Scientist: An exposed phenylalanine sits between the active-site cysteines of this bacterial glutaredoxin, and a nanobody is modelled against it.

The target is: MRQAEVVVYLSRSCFYCIRAKHLLHNKGVSYASIIVDSDPALWDEMEARSGRSTVPQIFIDKHPIGGFSDMAELDRQGLLNPLLFPTTD

The starting nanobody, numbered sequentially along its chain, is: QVQLVETGGGLVQAGGSLRLSCVASGGTSSIDIMGWFRQAPGKERDFVAGIEVEGGSTYYQDSVKGRFTISRDNAKNTVYLQMNSLKPEDTAVYYCKAGLRGPGGGYPGGGVWGRGTLVTVSS

This is the structural model for those sequences.
């Protein structure tokens, strides 16, 4: 197994972003943060890639999985770990 | 409209303790998380601690774990931050924030902020 590439668009003052980081930390996952605060170009990039205008937006192996609520639901269903730690088969 | 009022700030010596309170009023049934951020002079506002209304899950900045405890009294719509073993580095204006249910908090500036309470920790 490998760890997938994880990228999170987030804001420093966003509770959902804190929840998302906490969940990923508990999985032992390294991720890249893209801070959209005061940067309209990064916000536009997030919207273009995700189709959404909210933070956080989480990408796993470049696939948009949604915001914190979407990631938490995947985790509740047992579907998040296979995405974060895909097999190399 | 949700309104937040912080109290409990003040001057305290290093090693001391302080308890902050944040009372929420207005449409409080829409709140799904409350917590504290702080802003030291010349620095950006930074997360300190948060607590979920449902389930009571808590979150802490690493630098305050073991020293600060967040708790909530649901009947009073009040969140507390018990700050122990205070250090001069904890000096900041402490802001209460409420996160609202639904897509609220979906862009910078989402949710509701209090006006802040100053905490000064002298060496």
């Amino acid at each position: 197994m490998r760890q997938a590439e994880v990228v999170v668009y987030l804001s420093r003052s966003c509770f959902y972003c804190i929840r998302a980081k906490h969940l990923l930390h508990n999985k032992g996952v390294s991720y890249a943060s893209i801070i959209v605060d005061s940067d309209p170009a990064l916000w536009d990039e997030m919207e273009a890639r995700s189709g959404r205008s909210t933070v956080p937006q989480i990408f796993i192996d470049k696939h948009p999985i949604g915001g914190f609520s979407d990631m938490a639901e995947l985790d509740r269903q047992g579907l998040l770990n296979p995405l974060l730690f895909p097999t190399t088969d | 409209q949700v309104q937040l009022v912080e109290t409990g700030g003040g001057l305290v010596q290093a090693g001391g303790s302080l308890r902050l309170s944040c009372v929420a009023s207005g449409g409080t049934s829409s709140i799904d998380i409350m917590g504290w951020f702080r802003q030291a002079p010349g620095k950006e506002r930074d997360f300190v601690a948060g607590i979920e209304v449902e389930g009571g899950s808590t979150y802490y900045q690493d630098s305050v774990k073991g020293r600060f405890t967040i708790s909530r009294d649901n009947a009073k719509n009040t969140v507390y931050l018990q700050m122990n073993s205070l250090k001069p580095e904890d000096t900041a204006v402490y802001y209460c924030k409420a996160g609202l249910r639904g897509p609220g908090g979906g862009y910078p500036g989402g949710g509701v902020w209090g006006r802040g309470t100053l905490v000064t920790v002298s060496s």

What holds them together?

Colleague: Every structure and outcome here is computed, and none is measured. That phenylalanine, the target's F15, lies against the binder's I33, F37 and K97. The binder's D32 and E52 form salt bridges with target R19, while its F47 and Y59 cover target I18. CDR3 reaches toward the target's Y16, W43 and S53 to V55 loop.

Scientist: The first trial is G105M/G106T/Y107N, in CDR3. G105 grazes target V55, G106 skims W43 and that loop, and Y107 rests on W43. What happens?

Colleague: By the model, it is more likely to bind, and it becomes the running best. M105 packs against target C14 and V55 and forms a backbone-to-backbone hydrogen bond with V55, while T106 and N107 make only light contact. Methionine plausibly fills a nonpolar spot, though the replacements share the credit.

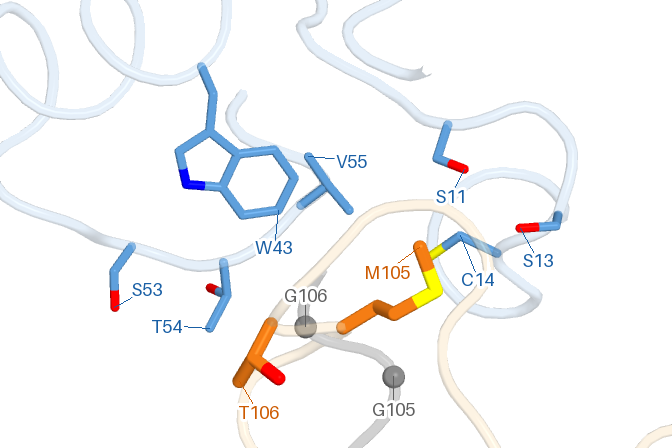
G105M and G106T near target C14, W43 and V55, with old side chains gray, new ones orange and target residues blue. Only one of the repeated predictions is pictured each time, with dashes for its possible hydrogen bonds; a bond that most other predictions lack is treated as absent in the text.

Scientist: Next is G35R/P108K. G35 in CDR1 just brushes target F15, and P108 in CDR3 leans on W43.

Colleague: That is far less likely to bind, and the model finds no convincing pose. Arginine may be too large beside F15, or lysine may poorly replace the proline ring; the trial cannot separate them.

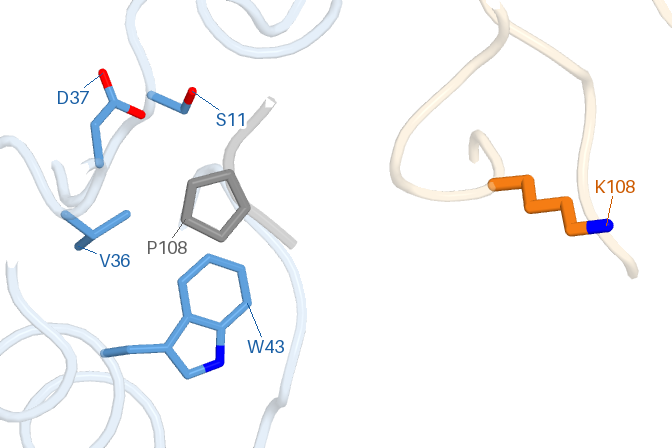
P108K overlaid on the earlier pose, near target D37 and W43.

Scientist: What about P103V alone? That CDR3 proline only grazes target T54.

Colleague: The model rates it less likely to bind, so the proline stays. Valine brushes target Y16, and the binder's P108 loses its packing on W43. Removing a rigid residue may unsettle the loop further along.

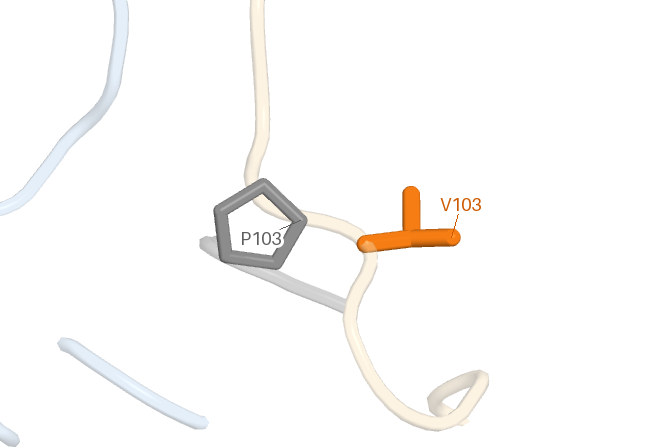
P103V, with no target residue close enough to draw.

Scientist: Now D32N/T106E/N107G. D32 in CDR1 hydrogen-bonds to target Y16 and pairs with R19. T106 and N107 sit lightly against W43.

Colleague: Binding is less likely by the model, and the running best stands. The pose shifts: E106 hydrogen-bonds to target F68 and S69, and G107 to the V55 backbone. But neutral N32 keeps the Y16 bond without the salt bridge, M105 leaves target C14, and binder E44 nears the like-charged target D37. Those costs seem to outweigh the new bonds.

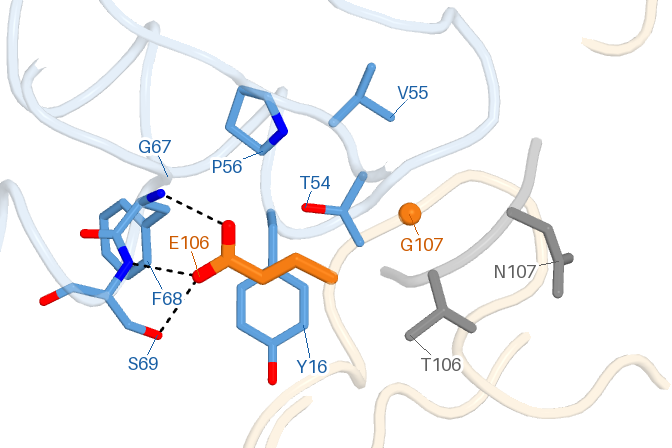
T106E and N107G near target Y16, V55, F68 and S69.

Scientist: And I33Y, where the CDR1 isoleucine packs against target F15?

Colleague: This comes out far less likely to bind, with no reliable pose predicted. As the only replacement, tyrosine takes the blame. Its ring is probably too bulky for the space beside F15.

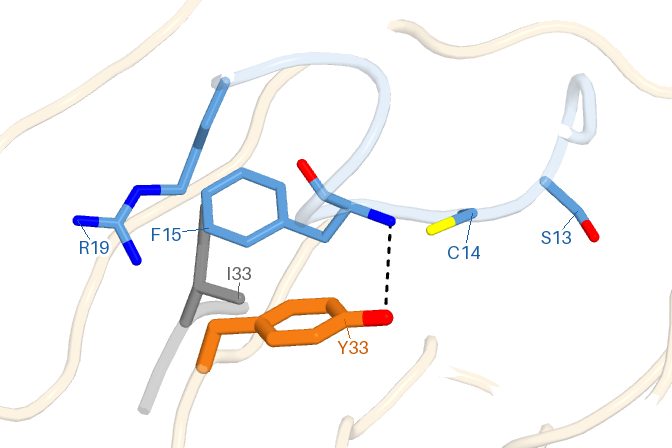
I33Y near target F15 and R19.

Scientist: Take E52F/M105G. E52 in CDR2 packs and pairs with target R19, and M105 holds C14 and V55.

Colleague: The model cannot place this variant with confidence and calls it far less likely to bind. It gives up a charge partner and a nonpolar anchor together, and either loss could be responsible.

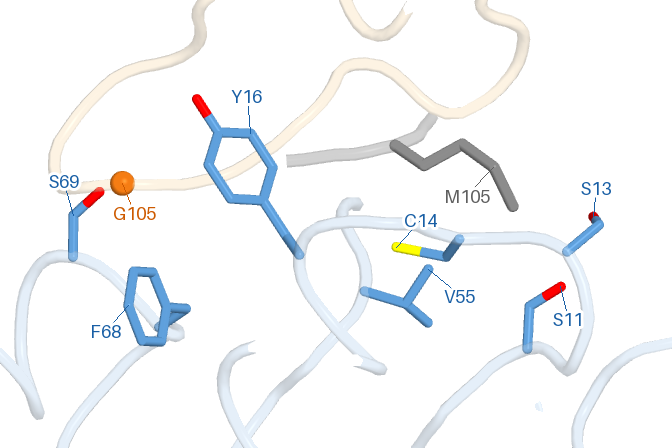
M105G overlaid on the earlier pose, near target C14 and V55.

Scientist: How does Y59H/N107G fare? Y59 in CDR2 spreads over target I18, R19 and H22, while N107 skims W43.

Colleague: It is far less likely to bind, by the model, and is dropped. H59 packs on H22 and hydrogen-bonds to it, but no longer covers I18 or R19. G107 grazes W43 and S53. I suspect the smaller ring covers too little of the helix, although the glycine may contribute.

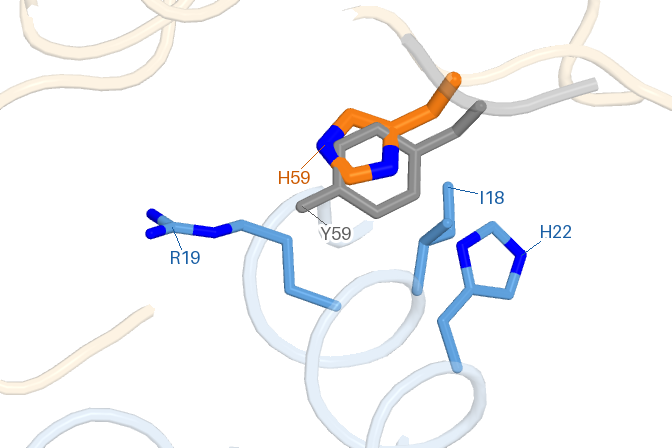
Y59H near target I18, R19 and H22.

Scientist: Then comes G104Q/P108A, in CDR3. G104 lightly touches target Y16, T54 and V55, and P108 rests on W43.

Colleague: The prediction is that it is more likely to bind, making it the running best. Q104 packs against Y16 and T54, while A108 has no lasting contact. M105 gains target S11 and N107 settles on W43, though G102 loses its backbone hydrogen bond to Y16. Glutamine seems to span a gap that glycine leaves open.

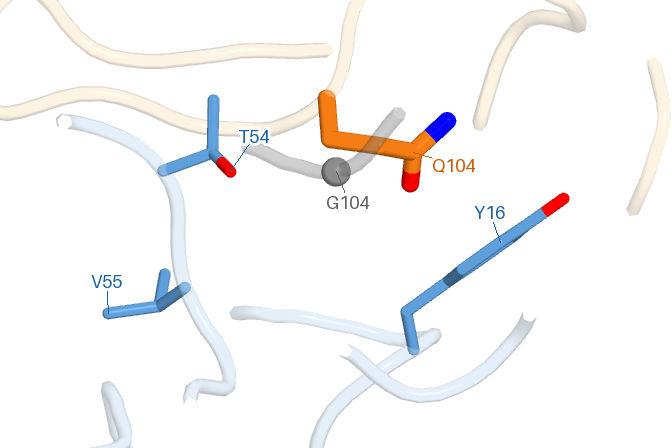
G104Q near target Y16, T54 and V55.

Scientist: Suppose we try M105G/T106G. M105 now packs on target S11, C14 and V55, with its backbone bond to V55. T106 skims W43, S53 and T54.

Colleague: The model makes that far less likely to bind, so both residues stay. The pose moves, the glycines barely reach the target, and Q104 and N107 lose their packing on Y16 and W43. The loop has probably lost an anchor and become too flexible.

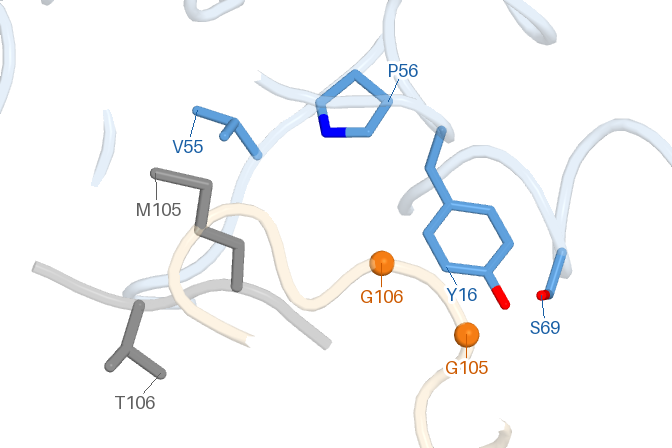
M105G and T106G near target Y16, V55 and S69.

Scientist: Here is P103V on the present running best, where the proline has no steady target contact.

Colleague: This time it is more likely to bind, by the model, and is carried forward. Valine only brushes target Y16, but Q104 gains a hydrogen bond to T54. Meanwhile D32 loses its hydrogen bond to Y16, and E44 its salt bridge to target R12. With Q104 and A108 present, freeing the backbone may help seat the glutamine, and there is no P108 contact left to lose.

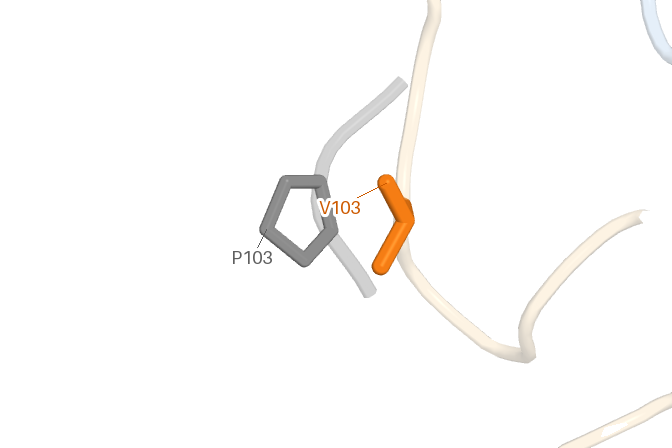
P103V, with no target residue near enough to show.

Scientist: What of I33V/G102N/T106V? I33 packs on target F15 and R19, G102 grazes Y16, and T106 still skims W43, S53 and T54.

Colleague: Far less likely to bind, says the model, so the running best holds. V33 keeps F15 but misses R19, N102 makes no steady contact, and V106 just reaches T54. The pose shifts, restoring the D32 bond to Y16 and the E44 bridge to R12 but pulling Q104 off Y16 and T54. That loss may matter, but no single replacement can be blamed.

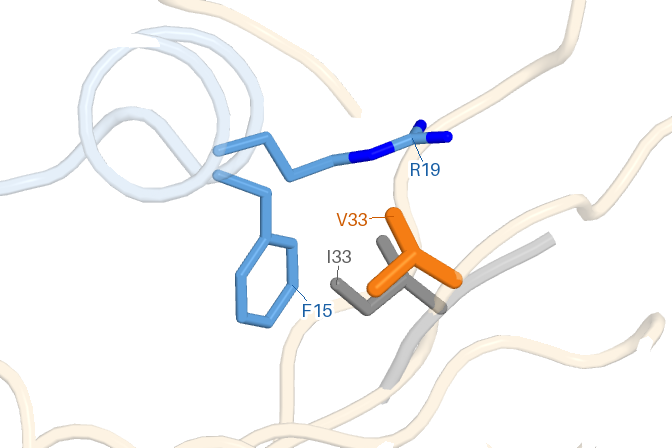
I33V near target F15 and R19.

Scientist: Next, E52F/T106G. E52 forms a salt bridge with target R19, and T106 has those same light contacts.

Colleague: By the model, this is far less likely to bind. F52 packs on Y16 and R19, and G106 skims what threonine did. However, D32 loses its salt bridge to R19, I33 comes off R19, and Y59 leaves I18. An aromatic ring seems a poor substitute for charge here, though the glycine could also hurt.

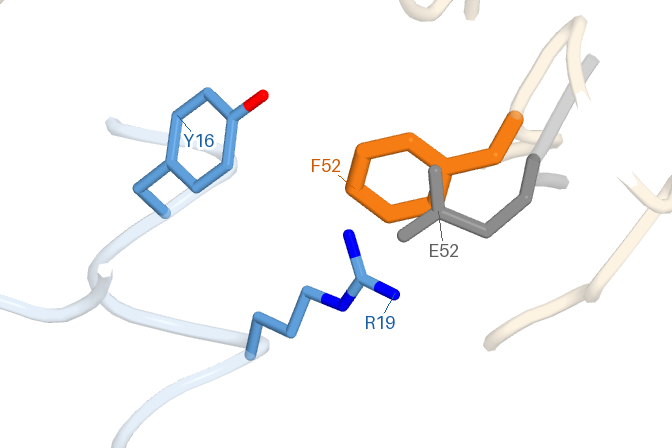
E52F near target Y16 and R19.

Scientist: And Q104G by itself? The glutamine packs on target Y16 and T54 and hydrogen-bonds to T54.

Colleague: It becomes less likely to bind in the model, so glutamine stays. Glycine only grazes those residues, and the return of the E44 bridge to target R12 does not compensate. This isolates the glutamine's contribution, which probably comes from both packing and hydrogen bonding.

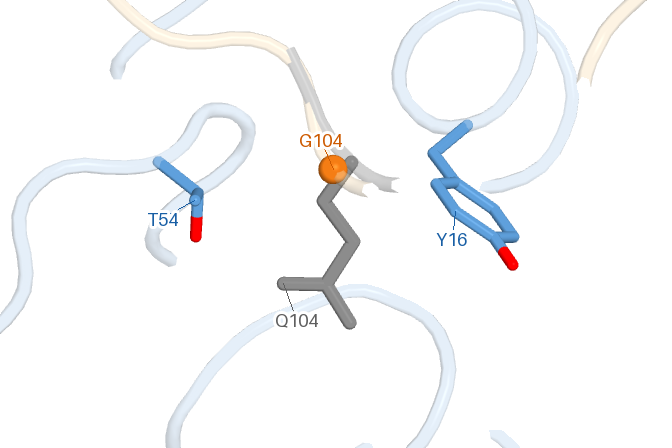
Q104G near target Y16 and T54.

Scientist: Consider G35F/K97I. G35 brushes target F15. K97 in CDR3 packs on F15 and hydrogen-bonds to the backbone of S13.

Colleague: The model finds it far less likely to bind, and it is set aside. F35 packs on F15 and I18, but I97 has no steady contact and the binder's F37 comes off F15. The new ring may crowd F37 out, and isoleucine cannot supply lysine's hydrogen bond.

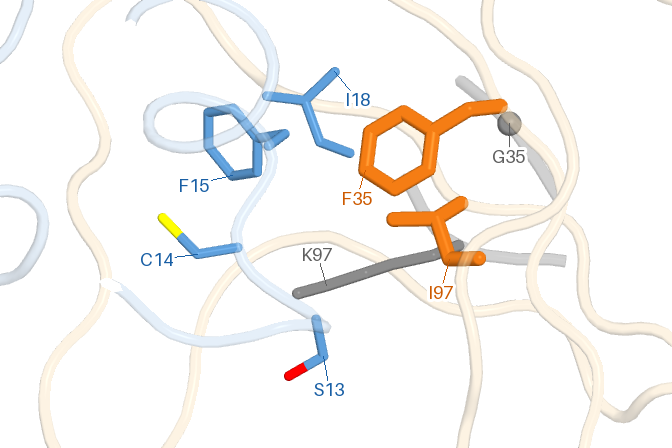
G35F and K97I near target S13, F15 and I18.

Scientist: What about N107D? The asparagine now packs on target W43 and hydrogen-bonds to it.

Colleague: It is about as likely to bind as before, by the model, so N107 remains. Aspartate keeps the packing without the hydrogen bond, suggesting that this bond adds little.

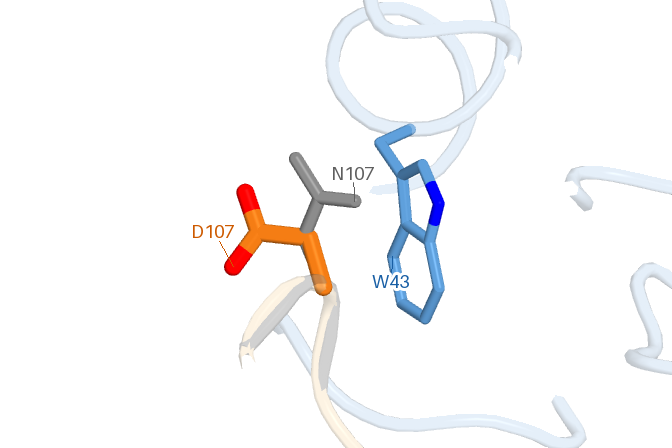
N107D near target W43.

Scientist: Now D32R/E52L. Each of those acids forms a salt bridge with target R19.

Colleague: That variant is predicted to be less likely to bind. R32 has no steady contact, L52 packs on R19, and Y59 gains a hydrogen bond to it. I33 comes off R19 and Q104 off Y16. These new contacts apparently cannot replace charge pairing, and R32 may be repelled by R19.

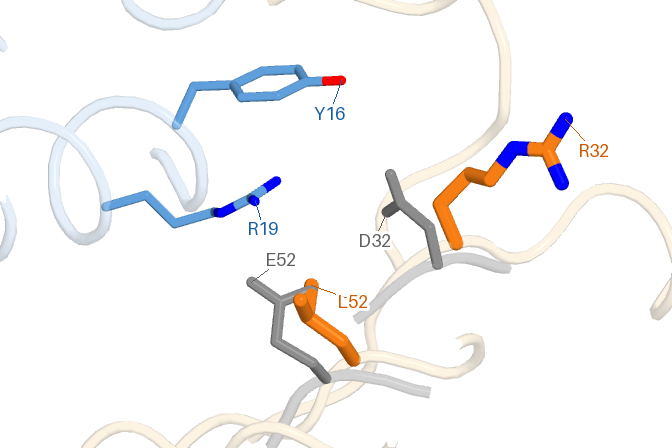
D32R and E52L near target Y16 and R19.

Scientist: So which design is best overall?

Colleague: The one carrying P103V/G104Q/G105M/G106T/Y107N/P108A, all in CDR3. By the model, it is far more likely to bind than the start, and its predicted interface is confident.

Its sequence is: QVQLVETGGGLVQAGGSLRLSCVASGGTSSIDIMGWFRQAPGKERDFVAGIEVEGGSTYYQDSVKGRFTISRDNAKNTVYLQMNSLKPEDTAVYYCKAGLRGVQMTNAGGGVWGRGTLVTVSS

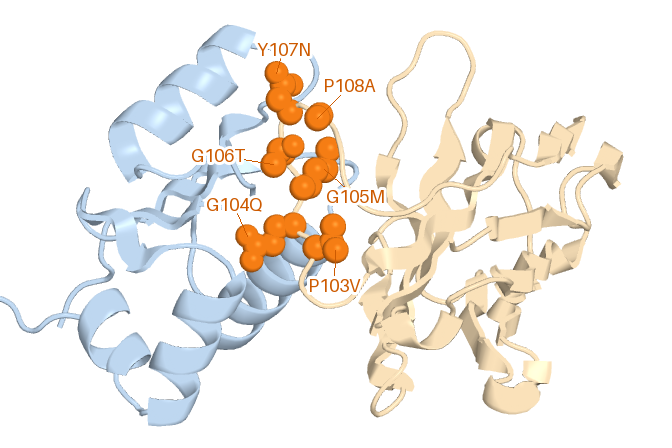
The final complex, target pale blue and binder pale orange, with side chains that differ from the start as orange spheres.

Scientist: What does this target want from a binder?

Colleague: The predictions favor a snug surround for target F15, made of I33, F37 and K97, with the lysine also bonding to the S13 backbone. They favor acids at binder positions 32 and 52 facing target R19, and the aromatic F47 and Y59 over I18, with Y59 extending to H22.

In CDR3, they favor a long polar side chain at 104 against target Y16 and T54, and methionine at 105 against S11, C14 and V55. Asparagine or aspartate serves at 107 beside W43, and valine helps at 103 only in the later loop.

They disfavor tyrosine at 33 and glycine at 104. Bulk at 35, loss of the acids, a smaller ring at 59 and glycine at 105 or 106 also look worth avoiding, though that evidence comes from combined replacements.